Side-chain substitutions in a minibinder against a Dysgonomonas GIN domain protein

The target was a putative auto-transporter adhesin head GIN domain-containing protein from Dysgonomonas, possibly a single domain of it, with the sequence: MRNIFTLILIILSLIMTQAQSSFRQLSLSGFKVNLTPSETPSIHLDDSVGIERVVEDGILEIRVLDQTGRVPKSEITIYTDQLNYLSLHNCQLEMASPIIADSLTIVTASSFGTLKINSDYLSVNIGAGSNFKIEGETKFYDCAVGAGSTLQSKNLLAEKATVNAMGYSNLSLNAKEIIKSKVENTNVKNYYE

The site lay across several neighboring strands and their adjoining loops. The starting design was a 63-residue minibinder: DRRRYDARLRTFRNARGRRVLVTQAYDFDRGTYEFMYRSPDGEVVFATSPDGTDPRVERLLRR

A model of the two together, with the target as the first chain:
Amino acid sequence: MRNIFTLILIILSLIMTQAQSSFRQLSLSGFKVNLTPSETPSIHLDDSVGIERVVEDGILEIRVLDQTGRVPKSEITIYTDQLNYLSLHNCQLEMASPIIADSLTIVTASSFGTLKINSDYLSVNIGAGSNFKIEGETKFYDCAVGAGSTLQSKNLLAEKATVNAMGYSNLSLNAKEIIKSKVENTNVKNYYE
Amino acid sequence: DRRRYDARLRTFRNARGRRVLVTQAYDFDRGTYEFMYRSPDGEVVFATSPDGTDPRVERLLRR
Repeated sequence: MRNIFTLILIILSLIMTQAQSSFRQLSLSGFKVNLTPSETPSIHLDDSVGIERVVEDGILEIRVLDQTGRVPKSEITIYTDQLNYLSLHNCQLEMASPIIADSLTIVTASSFGTLKINSDYLSVNIGAGSNFKIEGETKFYDCAVGAGSTLQSKNLLAEKATVNAMGYSNLSLNAKEIIKSKVENTNVKNYYE
Repeated sequence: DRRRYDARLRTFRNARGRRVLVTQAYDFDRGTYEFMYRSPDGEVVFATSPDGTDPRVERLLRR
């Protein structure tokens, strides 16, 4: 009797642990974020007090509950090479090494930092007063910048790009071909030579 | 350096229960809200609203 319940609990615990360690979609709020490529995904928090953690719609959400001040103070380190979705709210992103991915989608609000990536597809929504630099290479660059944001991606070598830039923003990119463009009240410069 | 926007990332659920992420910012200089989101068909939508509502966001949530 006890051995059967113990096995069930162990199996359930292993399943829950596997889900956390195999995350592909991540949403972070209120962190200094260190994102590091790794074949063994893991998440490191210095202190978990005042931090909410929930999975919703297959997205692992981690949020600082008390976000006072302009600069995030809580640190989180994300080890992964499997990420295909990243949402940042009130975050600072730092990377020492590029992520290599087939596809990545990034959505930001009130965030800043640098993304380093080599991918086949990169989709970004840089919004709500965000300030980002993106470096690396991609085949298809789908960029959207709005609501007073700055996106500096002249060091992101793109073969093809789609541009959506509005809301008194600033966008720089480096694309061999811009296949679609919608620009309003925003400075856009393509550095491709 | 002076903040022009008060910004947040908003989450809505559409009629099928899927999450739709909307960046919302209040532009203090213009006195209006600005929205940016990606529709289910992949189109990037920008909108402004004086009261923080947007019929296009509401239609998205119904799809």

All structures and binding effects described here were computational predictions, with no experimental measurement behind them. The starting design, which the model could not place confidently on the target, served as the first running best.

The first mutant combined R13A in the binder's first strand with R38K in its third, where neither arginine had an assignable contact. It scored below the start. Its placement remained uncertain, so contacts offered no explanation.

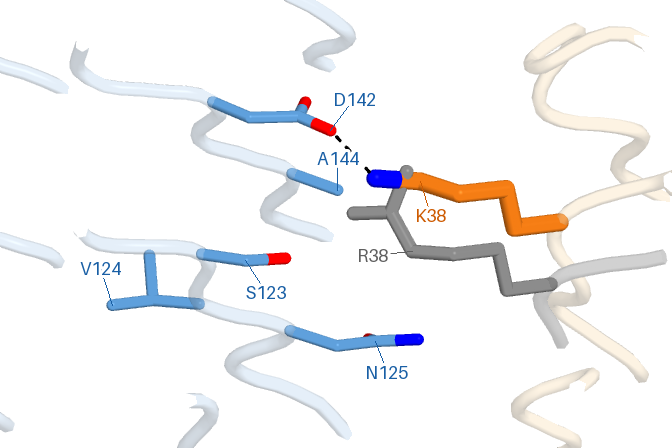
R38K near target N125 and D142, with the old side chain in gray, the new one in orange and target residues in blue. These views use one predicted model apiece and draw its polar contacts as dashes; the discussion ignores those that don't recur across predictions.

R19Q replaced a second-strand arginine that likewise had no known partner. Predicted binding was weaker. Again no reliable pose emerged to show why.

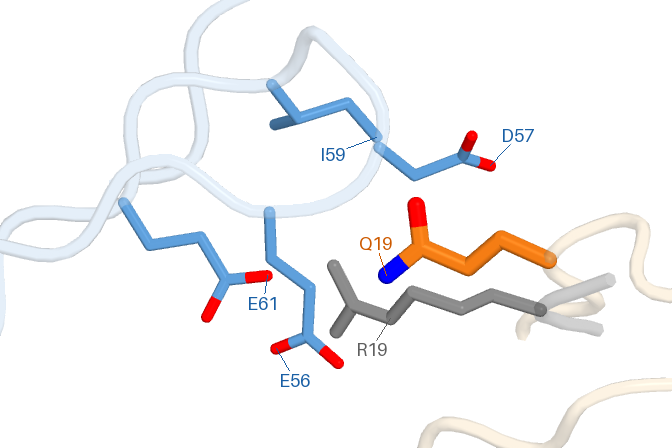
R19Q near target E56, D57, I59 and E61.

T23I changed a threonine in the same strand, also without defined contacts. By the model, this mutant was more likely to bind, and it became the running best. The binder now settled on the target, with I23 against target V107 and G127. Exchanging a hydroxyl for a larger hydrocarbon group probably suited this nonpolar patch, where glycine left room for a side chain.

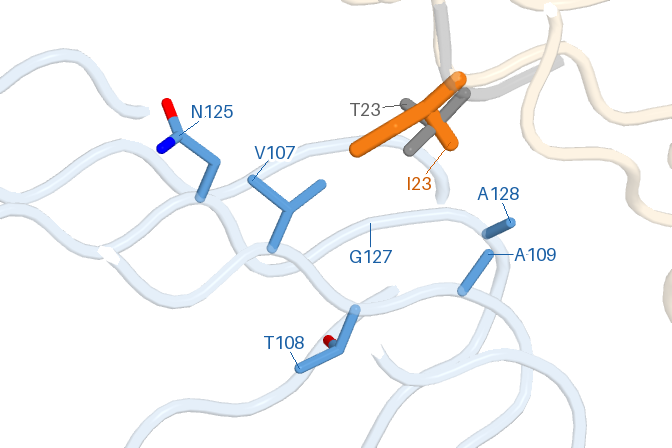
T23I near target V107, N125 and G127.

R38N removed an arginine that now formed a hydrogen bond with target N125 and a salt bridge with D142. The mutant scored below the running best. Its pose became uncertain, perhaps because a short, neutral asparagine could not replace the charge pairing.

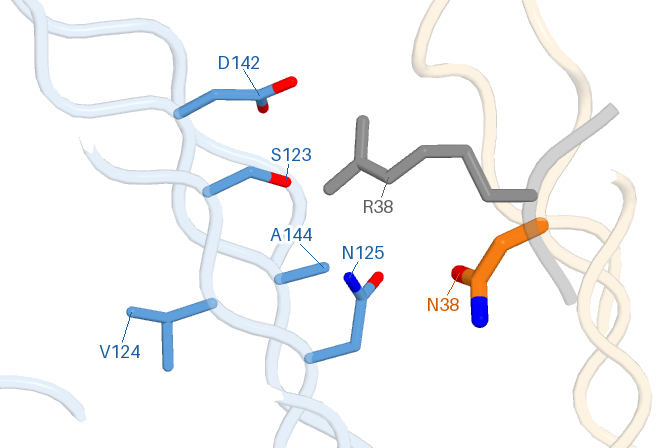
R38N near target N125 and D142.

R13A and M36A were made together. Binder R13 had paired with target D57, while M36, in the third strand, had rested against N125, I126, A144 and V145. Predicted binding was much weaker. No dependable pose remained, and the loss of either the charge or the buried bulk could have been responsible.

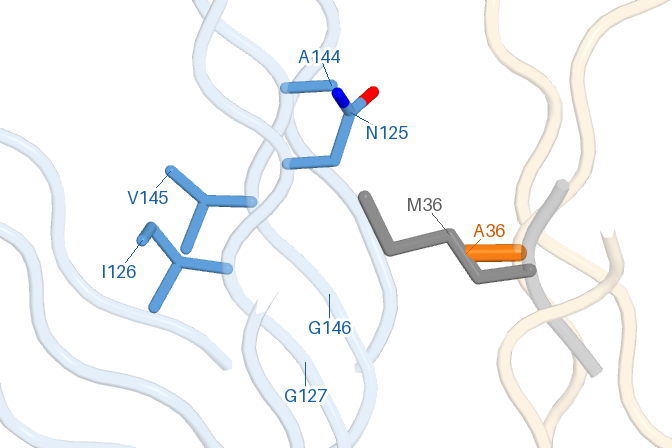
M36A near target N125, I126, A144 and V145, with the mutant laid onto the earlier design's pose.

The next mutant paired Y37F with F46Y. Third-strand Y37 had made no persistent target contact, whereas fourth-strand F46 had touched V145, G146, N164 and M166. The pair scored above the running best and was carried forward. F37 still had no lasting partner, but Y46 lay against target A147, M166 and G167. Binder R19 also reached I59, M36 reached G146, and R38 bonded to the V124 backbone. The shifted ring may have improved the fit, although neither substitution was tested alone.

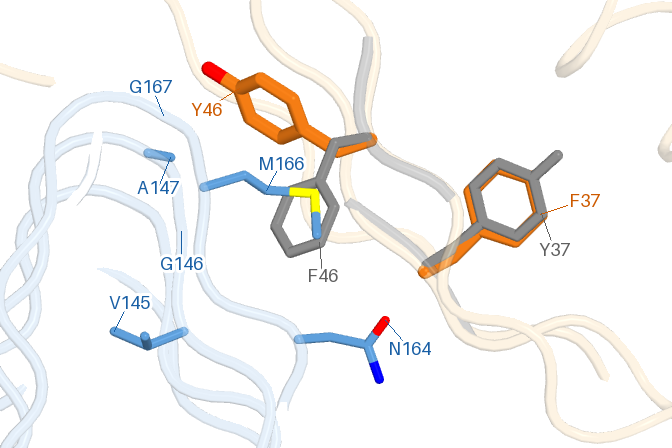
F46Y and Y37F, with target G146, A147, N164, M166 and G167.

A7N and Y46G altered opposite ends of the binder's sequence. First-strand A7 had made a backbone hydrogen bond to target H89, and Y46 had covered A147, M166 and G167. The model judged the mutant far less likely to bind. It could no longer be placed with confidence. Glycine removed the ring and tends to destabilize strands, but the larger residue at position 7 may also have contributed.

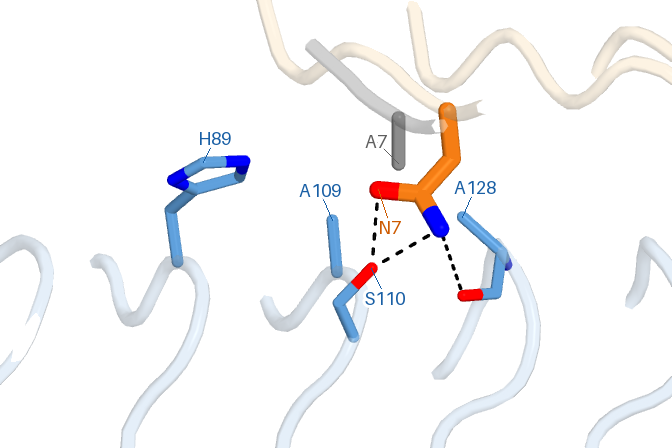
A7N near target H89, A109, S110 and A128.

L21K was combined with the reversion I23T. Both original residues had touched target V107, and I23 had also met N125 and G127. This mutant scored far below the running best. K21 only grazed target S27, E61 and Y85, and T23 made faint contact around V107 and G127. Making both positions polar probably undid a shared hydrophobic contact, consistent with the earlier preference for isoleucine at 23.

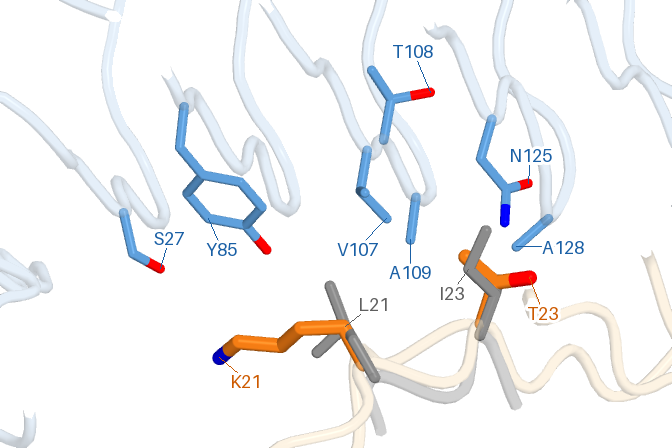
I23T and L21K near target Y85, V107 and N125.

R30Y and R38P replaced a loop arginine lying against target Y168 and the strand arginine that engaged V124, N125 and D142. Predicted binding fell sharply. The pose was lost as well. Proline could neither pair with D142 nor supply a strand's backbone NH, a plausible cause, though the effect of R30Y could not be separated.

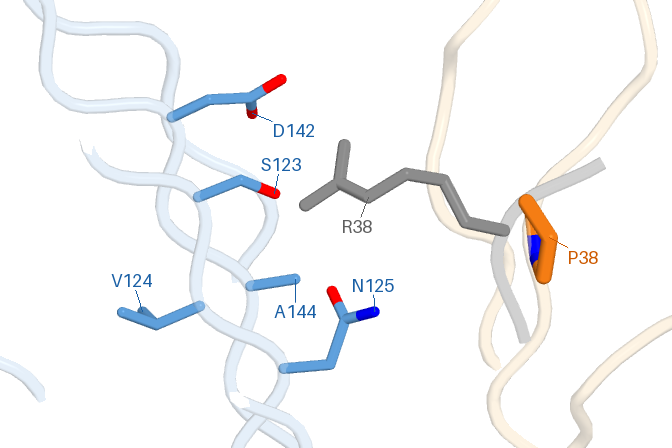
R38P near target V124, N125 and D142, with the mutant laid onto the earlier design's pose.

A7Q enlarged the alanine whose backbone bonded to target H89. The mutant was much less likely to bind, by the model. Q7 nevertheless kept that bond and added hydrogen bonds to S110 and the A128 backbone. Elsewhere, binder Y5 lost contact with A128, M36 with A144, and R38 with the V124 backbone. The longer side chain may have displaced its neighbors, at a cost its own bonds did not repay.

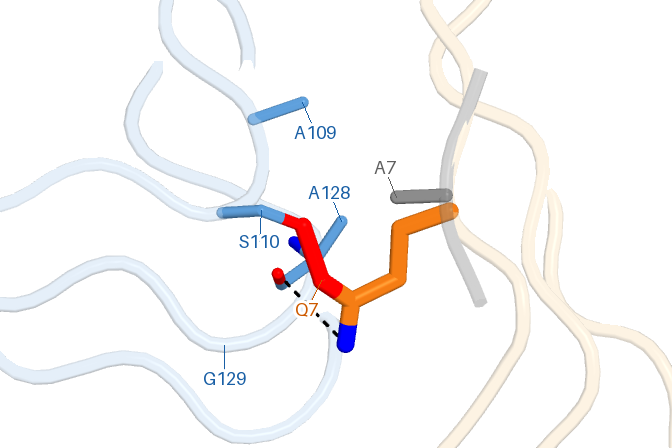
A7Q near target A109, S110, A128 and G129.

M36Q exchanged the methionine touching target N125, A144, V145 and G146 for a polar residue of similar length. Predicted binding was essentially unchanged, and the running best was retained. Q36 hydrogen-bonded to N125 and the I126 backbone, while binder R38 lost its bonds to V124 and N125. These gains and losses may have cancelled.

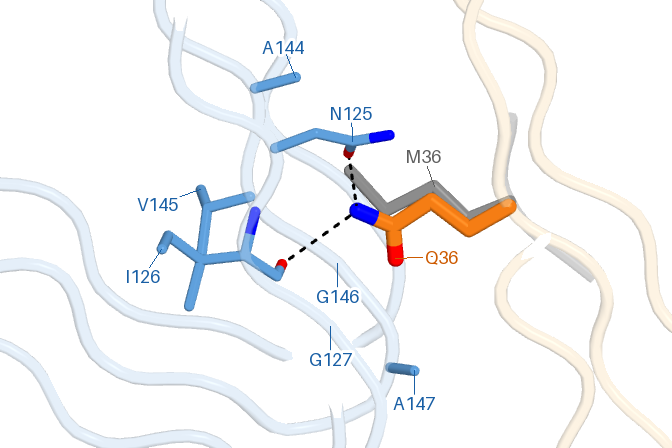
M36Q near target N125, I126, A144 and G146.

M36Q was then combined with L9I, at a first-strand leucine that had touched target H89 and A109. Predicted binding was stronger, and both substitutions were kept. I9 lay against V107, T108 and A109, and Q36 bonded to the G146 backbone. Binder R19 gained hydrogen bonds to Q25 and the D57 backbone, and R3 to the Q67 backbone, although R38 lost its V124 bond. Because M36Q alone had been neutral, L9I probably supplied the gain, at least alongside Q36. Its branched side chain suits a strand and appeared to join the cluster around V107.

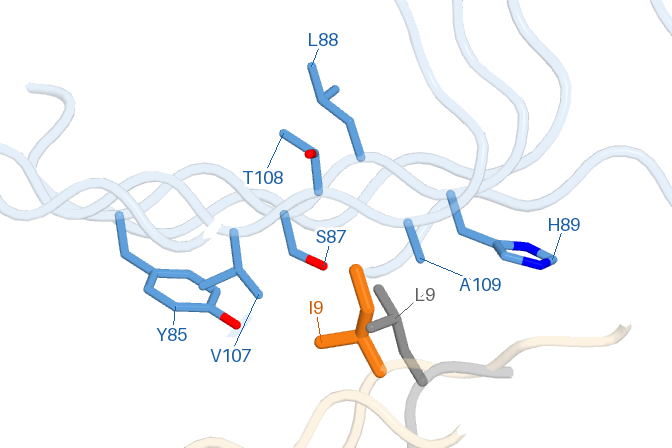
L9I near target H89, V107, T108 and A109.

V44N altered a fourth-strand valine that touched target A144 and N164 and made a backbone hydrogen bond to K182. It scored well below the running best. N44 bonded to D142 and made its backbone bond with N164 instead, while the salt bridge from binder D1 to target R70 disappeared. Asparagine favors strands less than valine does and may have shifted this edge of the interface.

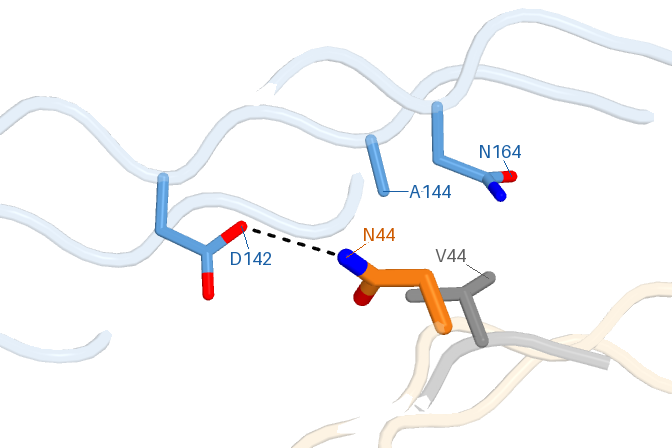
V44N near target D142, A144 and N164.

I23L and R38K changed the isoleucine on target V107 and G127 and the arginine on N125 and D142. By the model, binding became far less likely. No reliable pose survived, although hydrophobicity and charge were both conserved. Side-chain shape therefore seemed to matter at one or both positions.

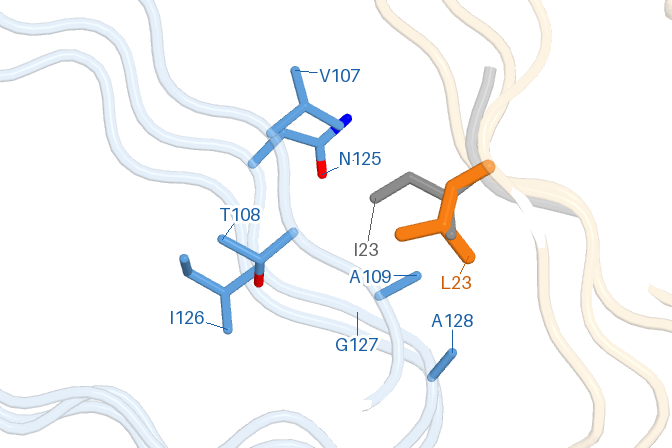
I23L near target V107, N125 and G127.

R38I placed a hydrophobic residue where arginine had bonded to target N125 and D142. Predicted binding weakened. I38 still touched N125 but offered neither a hydrogen bond nor a salt bridge. As with asparagine, the missing charge was a likely cause.

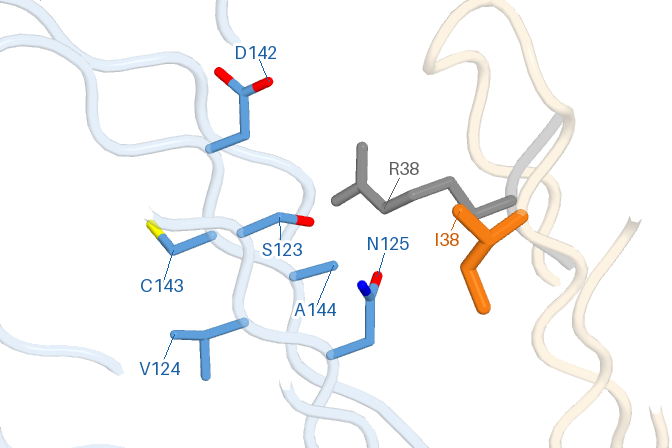
R38I near target N125, D142 and A144.

L21V shortened the leucine lying against target Y85 and V107. The mutant scored above the running best and replaced it. V21 kept both partners. Binder Q36 traded its G146 backbone bond for bonds to N125 and the I126 backbone, while R38 lost its N125 hydrogen bond and E34 its contact with A147. A compact, strand-favoring valine may have let the surfaces fit better, though the contacts did not settle this.

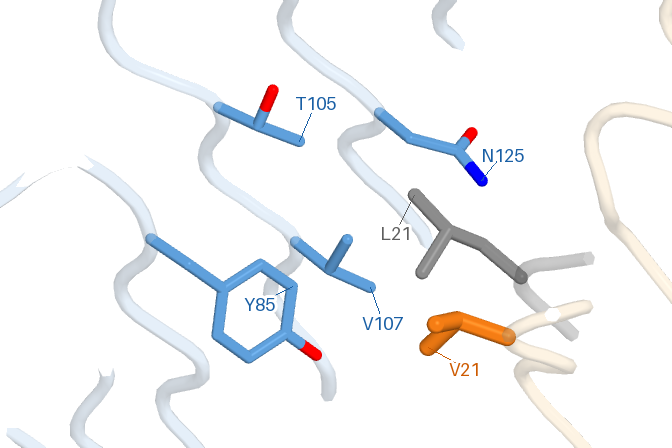
L21V near target Y85, T105 and V107.

The best design overall carried L9I, L21V, T23I, M36Q, Y37F and F46Y. It scored far above the start and had a confidently predicted interface. Its sequence was: DRRRYDARIRTFRNARGRRVVVIQAYDFDRGTYEFQFRSPDGEVVYATSPDGTDPRVERLLRR

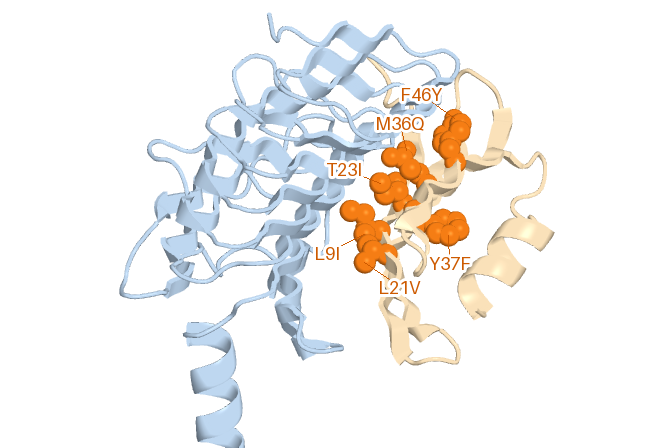
The whole final complex, with the target in pale blue, the binder in pale orange and side chains that differ from the start as orange spheres.

Taken together, the predictions favored branched hydrophobic residues around target V107, supplied by binder I9, V21 and I23. They also favored a small residue at 7 beside H89, valine at 44 against A144 and N164, and an aromatic ring at 46 near M166. Position 36 accepted methionine or glutamine beside N125. Arginine was preferred at 38, opposite D142, and binder R13 and R19 paired with D57 in the modelled complex. The predictions argued against removing these charges, making the hydrophobic cluster polar, or introducing larger or more polar residues at 7 and 44, even where these added hydrogen bonds.